# Mutations at the interface of a nanobody and a Xenopus ubiquitin hydrolase

The target is ubiquitin carboxyl-terminal hydrolase 42-like from Xenopus laevis.

Target sequence, possibly a single domain: MFFCLAVTCLNCTEASDTYDQFMDIQLDIRMSNSINQALCQYVQPEQLGECSYRCSKCHQMVTALKTVTVHQPSNVLTLCLNRFDIFSNRKIKKSVAYPECLDLRCYTSEPNGTPILYNLYAVLVHAGTTCNSGHYFCYVKGPNGNWYKMNDNSVTSVDIKIVLKQEAYLLFYIRYVLFTLSFL

Starting nanobody (VHH), numbered sequentially along the chain: QVQLVESGGGSVQPGESLRLSCQASGRNIVFFSMAWYRQAPGKQRELVARITSDDITEYGDSAWGRFTISRDNTRNTVYLQMTSLNVEDTAVYYCNGILGHKGLYPGGNEYWGRGTQVTVSS

Structure prediction before any mutation:
Amino acid sequence: MFFCLAVTCLNCTEASDTYDQFMDIQLDIRMSNSINQALCQYVQPEQLGECSYRCSKCHQMVTALKTVTVHQPSNVLTLCLNRFDIFSNRKIKKSVAYPECLDLRCYTSEPNGTPILYNLYAVLVHAGTTCNSGHYFCYVKGPNGNWYKMNDNSVTSVDIKIVLKQEAYLLFYIRYVLFTLSFL
Amino acid sequence: QVQLVESGGGSVQPGESLRLSCQASGRNIVFFSMAWYRQAPGKQRELVARITSDDITEYGDSAWGRFTISRDNTRNTVYLQMTSLNVEDTAVYYCNGILGHKGLYPGGNEYWGRGTQVTVSS
């Protein structure tokens, strides 16, 4: 998945863009109650300090905006809910809502285009207090559309309502492409 | 490409201060989580200090109360101000940069400098 990393000069409106590949989106959940809210914060323009940025076009110190947006979506979207302090590895045990169907369009560098639809196909849950210890189990959508809980050697059928209420650590989405919509 | 170049290392006596600098080139550090690591002879590399892309700072136990990490986006540079140095601070100090957003580590693009020697001896 490619991202647009931009600094925009507020004096001359010139943007300095780079395009970088990341395998996942790491979401800050400290101030968000849903992944939609966390994704909105992820792409929110951030004003840098006043006159703290040297614009190479204006040749002066200016105020600038920093932005990061999805530029080229991939077929698989992995969301990581950041539940640990990077330094201490302590876990944040917060409930964060996530939908079965996600539209990524408004979090892209072209926010006014057609919907980019993703379907949830797996949820990974971490049980424990640190990132270096604990237990993992997952929920996976089978080919028949039914959900299963996979916990060690146990596989049980579950209702999607249970899947959507987990304290998720990783969320796995797959793009529902236009050719599929065309044949329905 | 990202290049990180450390400077400001040297030999000092216990109780003295040093300021390390890490000059980044090729990319704008506003998108980076920047850190200082150190490695003493025969020891594992340890985190000294980190500053996230949104200016949240964190310190390792060895730096507690004595070291300050900062960034200057206008010079594309990160600093480590070290005070009250002792012999146990003798190490090679490495600048580290991880491409990320909102102070988060996404995994992936990680860059290291060559290091600068700090020696504290009486």

All structures here are computed, so every effect on binding is a prediction, not a measurement.

## CDR1 and the target's strands

When F31->L in CDR1 is modeled, the complex is stabilized, and this mutant becomes the best design so far. F31 spreads across target L5, A6, V7, K66 and V68, whereas leucine rests against L5 alone. The shorter reach does not explain the gain, though a flexible aliphatic side chain may fit these largely nonpolar strands more easily than a rigid ring.

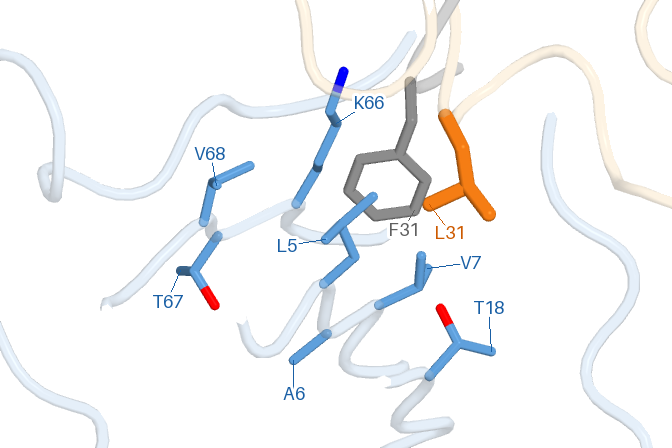
F31->L is shown with the old side chain in gray, the new one in orange, and target residues including L5, V7, K66 and V68 in blue. The close-ups each come from a single predicted structure, whose polar contacts are dashed; only those that persist from model to model count as bonds in the text.

The next mutant combines V30->F in CDR1 with Y105->F in CDR3, and is predicted to bind more loosely than the best design so far. F30 keeps target L48 and adds Y53, while position 105 trades target R30 and D85 for D28 and N82. Removing a hydroxyl near charged residues could be costly, but so could the added bulk at position 30. Neither mutation is kept.

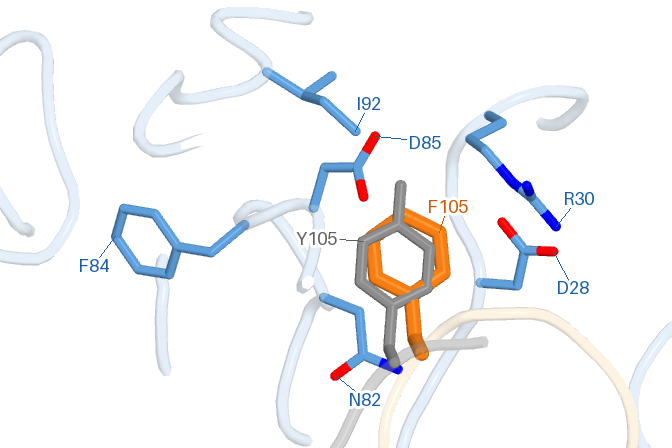
Y105->F is shown with target D28, R30, N82 and D85.

Swapped into the best design so far, F32->T severely impairs predicted binding and is discarded. F32 only grazes target K66, yet the threonine mutant cannot be placed reliably on the target. The ring may support the shape of the binder's own loops, a role that a small polar side chain would fill poorly.

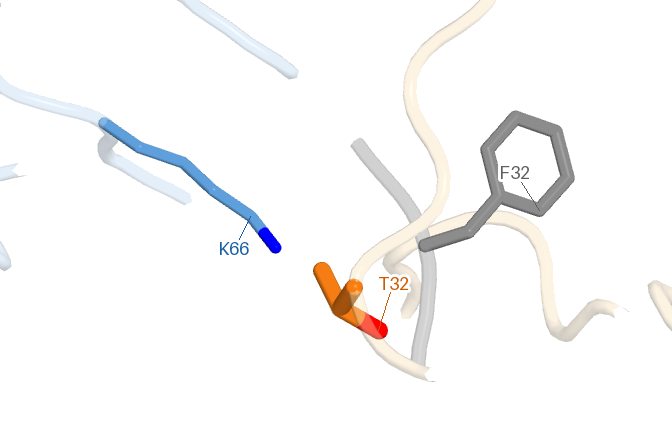
F32->T is shown near target K66, with the mutant laid onto the earlier design's pose.

When L31->Q and Y59->F are modeled together, the complex is strongly destabilized, and both are dropped. Position 31 moves from target L5 to V7, and position 59 in CDR2 loses its faint contact with target F87. New contacts from binder K102 to target E46 and binder L104 to target D28 do not compensate. A polar amide on a nonpolar patch is a plausible cause, although this mutant does not isolate it.

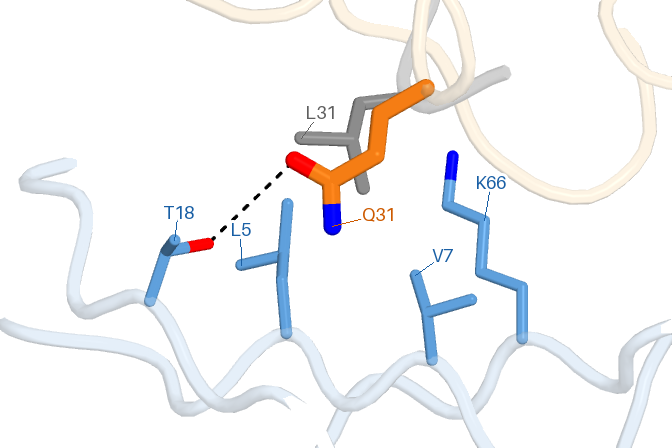
L31->Q is shown with target L5, V7, T18 and K66.

## CDR3 and its neighboring loops

With P106->T in CDR3 under evaluation, the mutant is predicted to bind about as tightly as the best design so far. Proline lies against target I86, whereas threonine meets target F22, and binder L104 gains target D28. The exchange appears to be an even one, and P106 stays.

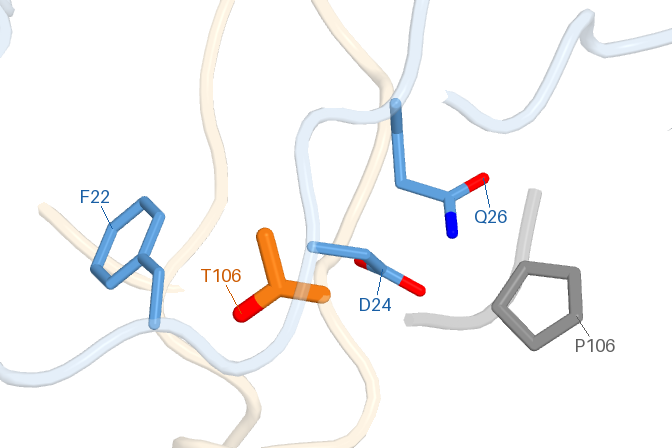
P106->T is shown with target F22, D24 and Q26, with the old binder laid onto the new pose.

Introduced together, L99->V and Y105->K weaken predicted binding and are not retained. L99 spans target L5, D20 and F22, but the shorter valine reaches only L5. K105 gives up the tyrosine's contacts with target R30 and D85 and merely brushes Q26. Both losses may contribute, and a new backbone hydrogen bond between binder S53 and target G49 does not offset them.

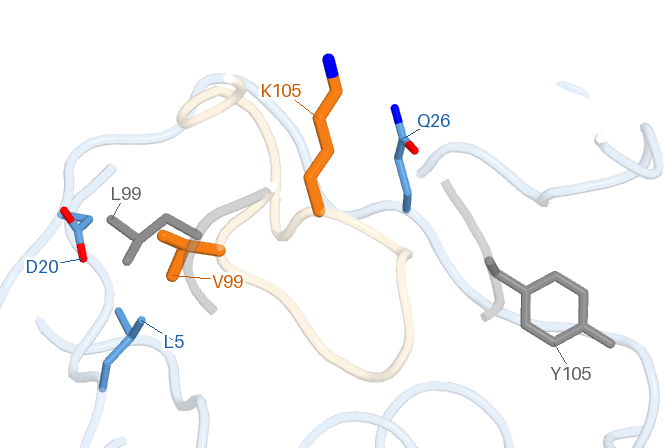
Y105->K and L99->V are shown with target L5, D20 and Q26, with the old binder laid onto the new pose.

When Y59->I and L104->Y are modeled, the stability of the complex is essentially unaffected. Position 59 stays at the fringe of target F87. The larger Y104 settles against target I86, which leucine only skims, and binder R50 also closes on I86. Extra contact with this loop seems to offer little, and neither mutation is carried forward.

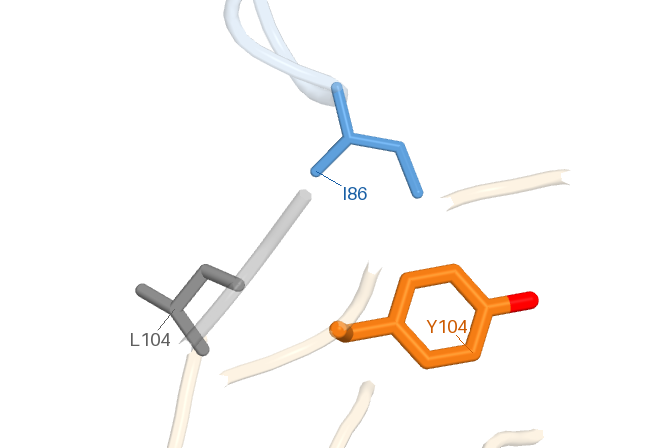
L104->Y is shown beside target I86.

The mutant pairing the reversion L31->F with L99->Y is expected to bind about as well as the best design so far. F31 adds target V7 and K66 to L5, while Y99 keeps only target F22. The binder shifts, gaining hydrogen bonds from its H101 and K102 to target K66 and E46, respectively, but losing those from its R27 and N109 to target T18 and Q21. These changes may cancel, and both leucines stay.

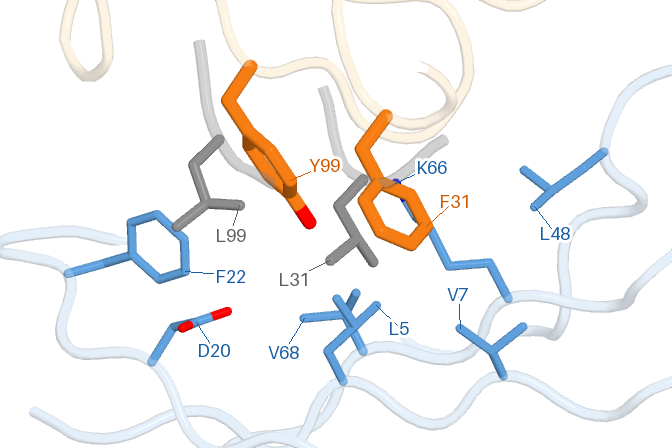
L31->F and L99->Y are shown with target L5, V7, D20, F22 and K66.

Placed in the best design so far, L31->V and K102->F impair predicted binding, and both are set aside. V31 keeps target L5 and adds a backbone hydrogen bond to K66. F102 lies against target D28, Q41 and Y42, where lysine lightly touches Y42, Q44 and E46. Binder R27 loses its hydrogen bond to target T18, but contacts otherwise grow and do not readily explain the decline.

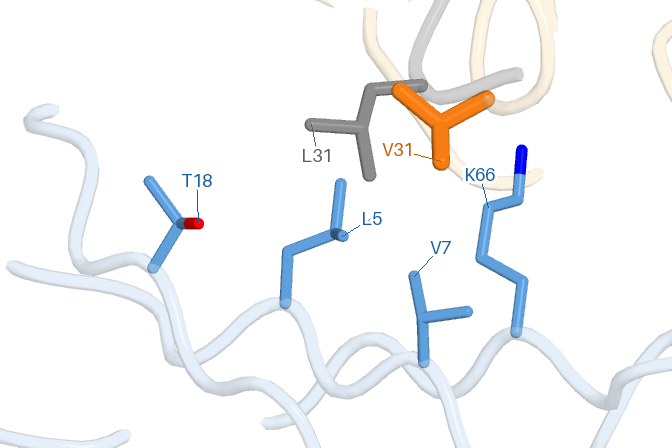
L31->V is shown with target L5, V7, T18 and K66.

## CDR3 and the surface around target F3, M23 and V68

When R50->H in CDR2 and P106->I are modeled, the complex is stabilized, and this mutant becomes the best design so far. Position 50 remains marginal to target I86, while position 106 leaves I86 for target F3 and V68. The binder shifts, so that its H101 hydrogen bonds to target K66 and its L104 meets target L27 and D28. Seating isoleucine on a hydrophobic patch is a likely benefit, although the two mutations are not tested separately.

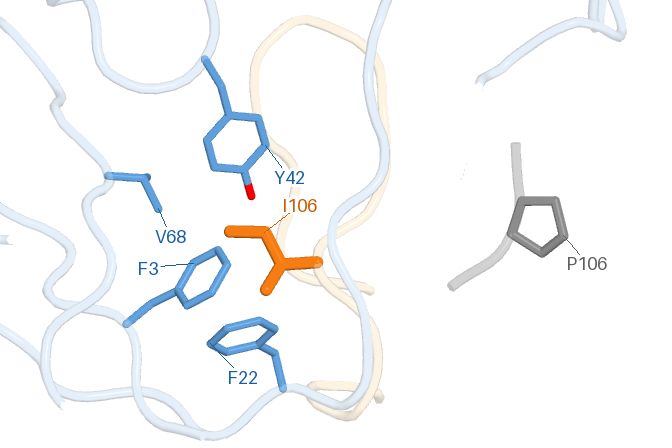
P106->I is shown with target F3, F22, Y42 and V68, with the old binder laid onto the new pose.

Evaluated together, Y105->W and G107->S give a binder predicted to be about as tight as the best design so far. Tryptophan firms up a light contact with target Q26. Where glycine only skirts target Q21 to M23, serine rests on M23, pairs with its backbone and hydrogen bonds to D24. The added contacts bring no clear gain, and neither mutation is adopted.

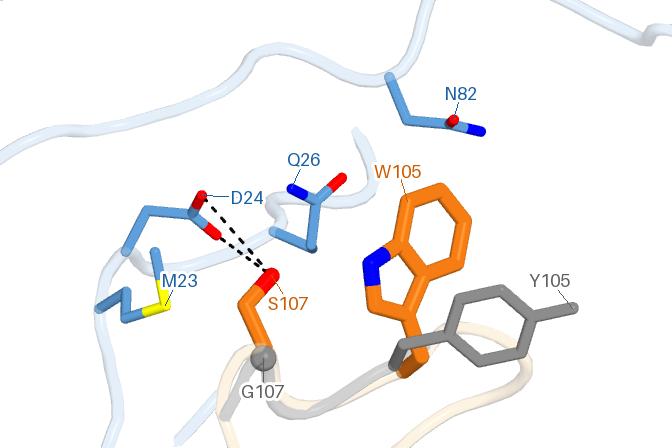
G107->S and Y105->W are shown with target M23, D24, Q26 and N82.

Swapped into the best design so far, I106->L does not appreciably alter predicted binding. Leucine covers the same target residues, F3 and V68, while binder L31 gains target V7 and binder K102 gains target Y42. The patch seems to accept either aliphatic shape, and I106 is retained.

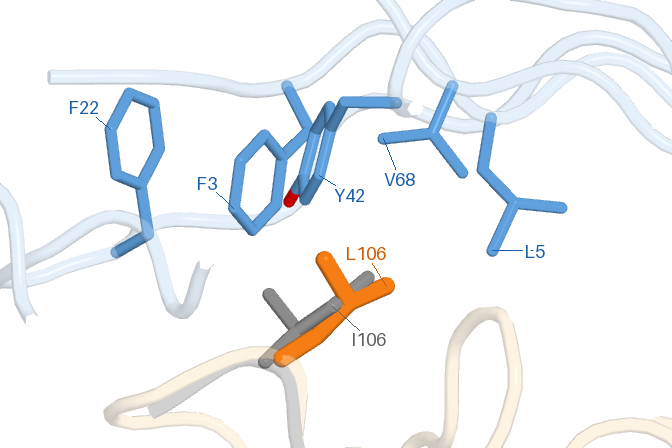
I106->L is shown with target F3, L5, F22, Y42 and V68.

## CDR3 beside target Y42 and Q21

When H101->L and N109->Y are modeled, the complex is greatly destabilized, and both are rejected. L101 contacts target F3, F22, Y42 and V68, but cannot make the histidine's hydrogen bonds to K66 and the Y42 backbone. Y109 likewise replaces a hydrogen bond to the target Q21 backbone with packing against D20. Binder K102 also loses its bond to target Q41. Nonpolar contact appears a poor substitute for these bonds, though each mutation's share is unknown.

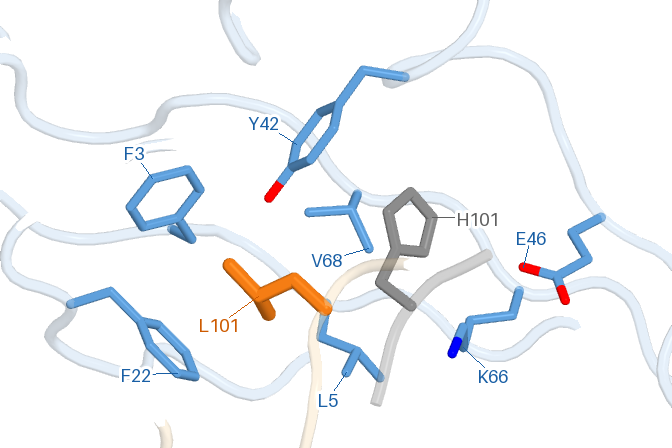
H101->L is shown with target F3, F22, Y42, K66 and V68.

The K102->L mutant is predicted to hold the target about as tightly as the best design so far. Lysine hydrogen bonds to the backbone of target Q41 and Q44 and lies along E46. Leucine instead leans on Q41 and Y42, and binder L31 gains target V7. Here packing may make up for the lost polar contacts, but without an advantage K102 stays.

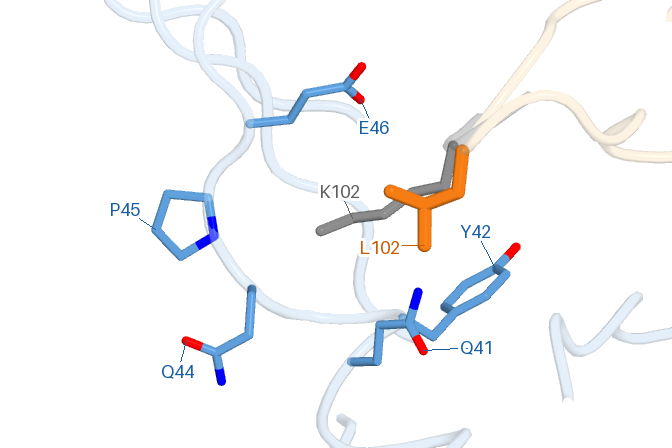
K102->L is shown with target Q41, Y42, Q44 and E46.

Introduced as a pair, T57->V and N109->Q leave predicted binding much the same, and neither is kept. Position 57 in CDR2 has no stable contact with the target in either form. The longer Q109 loses the hydrogen bond to the target Q21 backbone, while binder K102 gains packing against target Q41. The bond from N109 therefore seems dispensable in this setting.

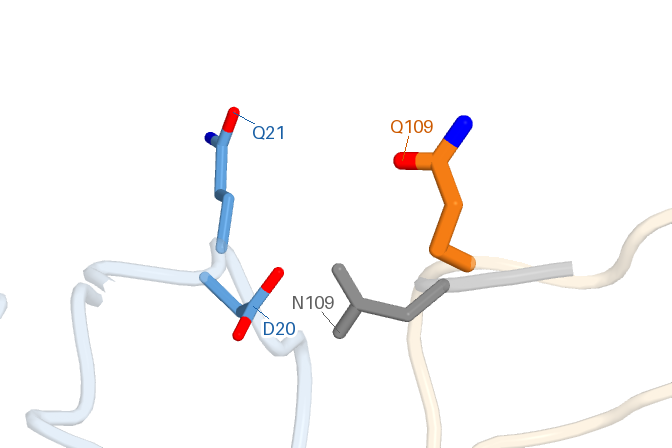
N109->Q is shown with target D20 and Q21.

When G100->A and G107->H are modeled, the complex is stabilized, giving a new best design so far. A100 preserves the backbone hydrogen bond to target K66. H107 turns glycine's glancing approach into contact with target M23 and Q26 and a hydrogen bond to D24, and binder N28 gains target R54. Replacing glycines may also stiffen CDR3. Because S107 reaches D24 without a clear gain, that bond alone is unlikely to explain the result, and neither mutation can take sole credit.

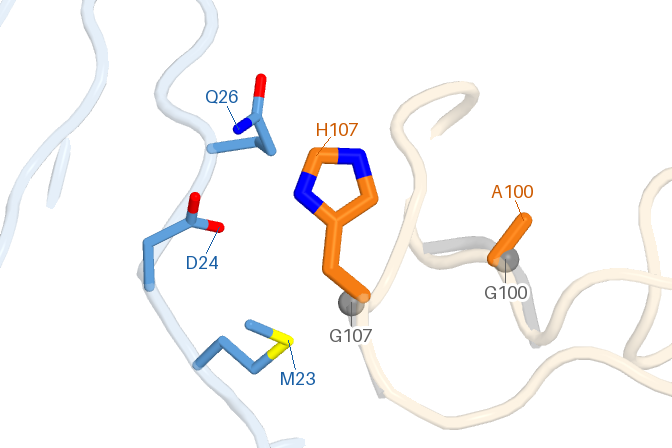
G107->H and G100->A are shown with target M23, D24 and Q26.

With H101->Y and Y105->F under evaluation, the mutant is predicted to be a looser binder than the best design so far and is not kept. Y101 retains the histidine's contacts and adds hydrogen bonds to the backbone of target Q44 and V68. Position 105 moves from the edge of target Q26 to I86. Among other rearrangements, binder I106 trades target F3 for F22 and binder N28 loses packing against target R54, so local gains may come at the expense of the wider fit.

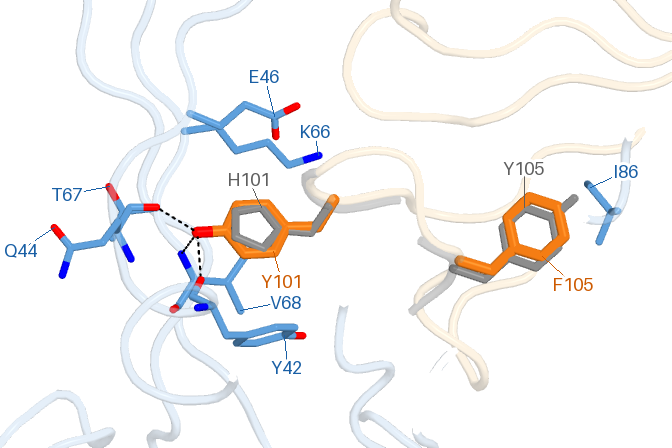
H101->Y and Y105->F are shown with target Y42, Q44, K66, V68 and I86.

## The whole interface

The best design overall carries F31->L, R50->H, G100->A, P106->I and G107->H. It is predicted to bind far better than the starting nanobody, and its interface is modeled with confidence.

Final sequence: QVQLVESGGGSVQPGESLRLSCQASGRNIVLFSMAWYRQAPGKQRELVAHITSDDITEYGDSAWGRFTISRDNTRNTVYLQMTSLNVEDTAVYYCNGILAHKGLYIHGNEYWGRGTQVTVSS

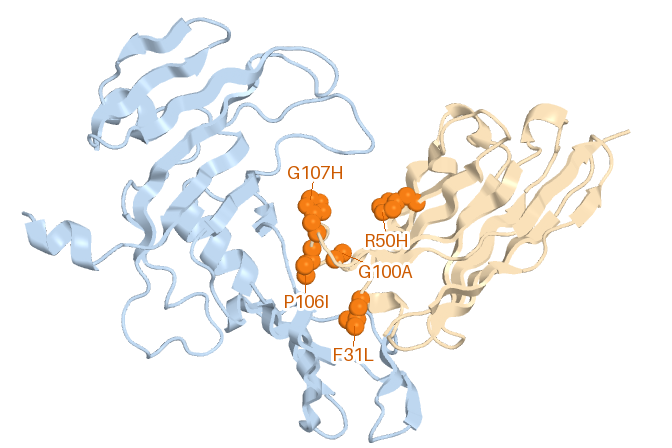
The final complex is shown with the target in pale blue, the binder in pale orange, and side chains that differ from the start as orange spheres.

The predictions favor an interface carried mainly by CDR3, with aliphatic side chains on the target's nonpolar strands. Isoleucine or leucine at binder position 106 covers target F3 and V68, and binder L99 covers target L5. Alongside, binder L104 lies across target Q26 to D28 and N82.

Around this core, the models favor side chains that both pack and hydrogen bond: binder H101 at target Y42, and binder H107, together with A100, at target M23 and D24. Position 102 accepts lysine or leucine. In CDR1, R27 forms a salt bridge with target D20, and N28 and V30 meet target S52 to R54. Leucine is preferred at position 31 and phenylalanine at 32, although neither is a main contact in the final complex.

The predictions argue most directly against threonine at position 32. Evidence from paired mutations also cautions against phenylalanine at 30 or 102, glutamine or valine at 31, valine at 99, leucine or tyrosine at 101, phenylalanine or lysine at 105, and tyrosine at 109. Added contact alone is a poor guide, since several mutants touch more of the target with no gain in predicted binding.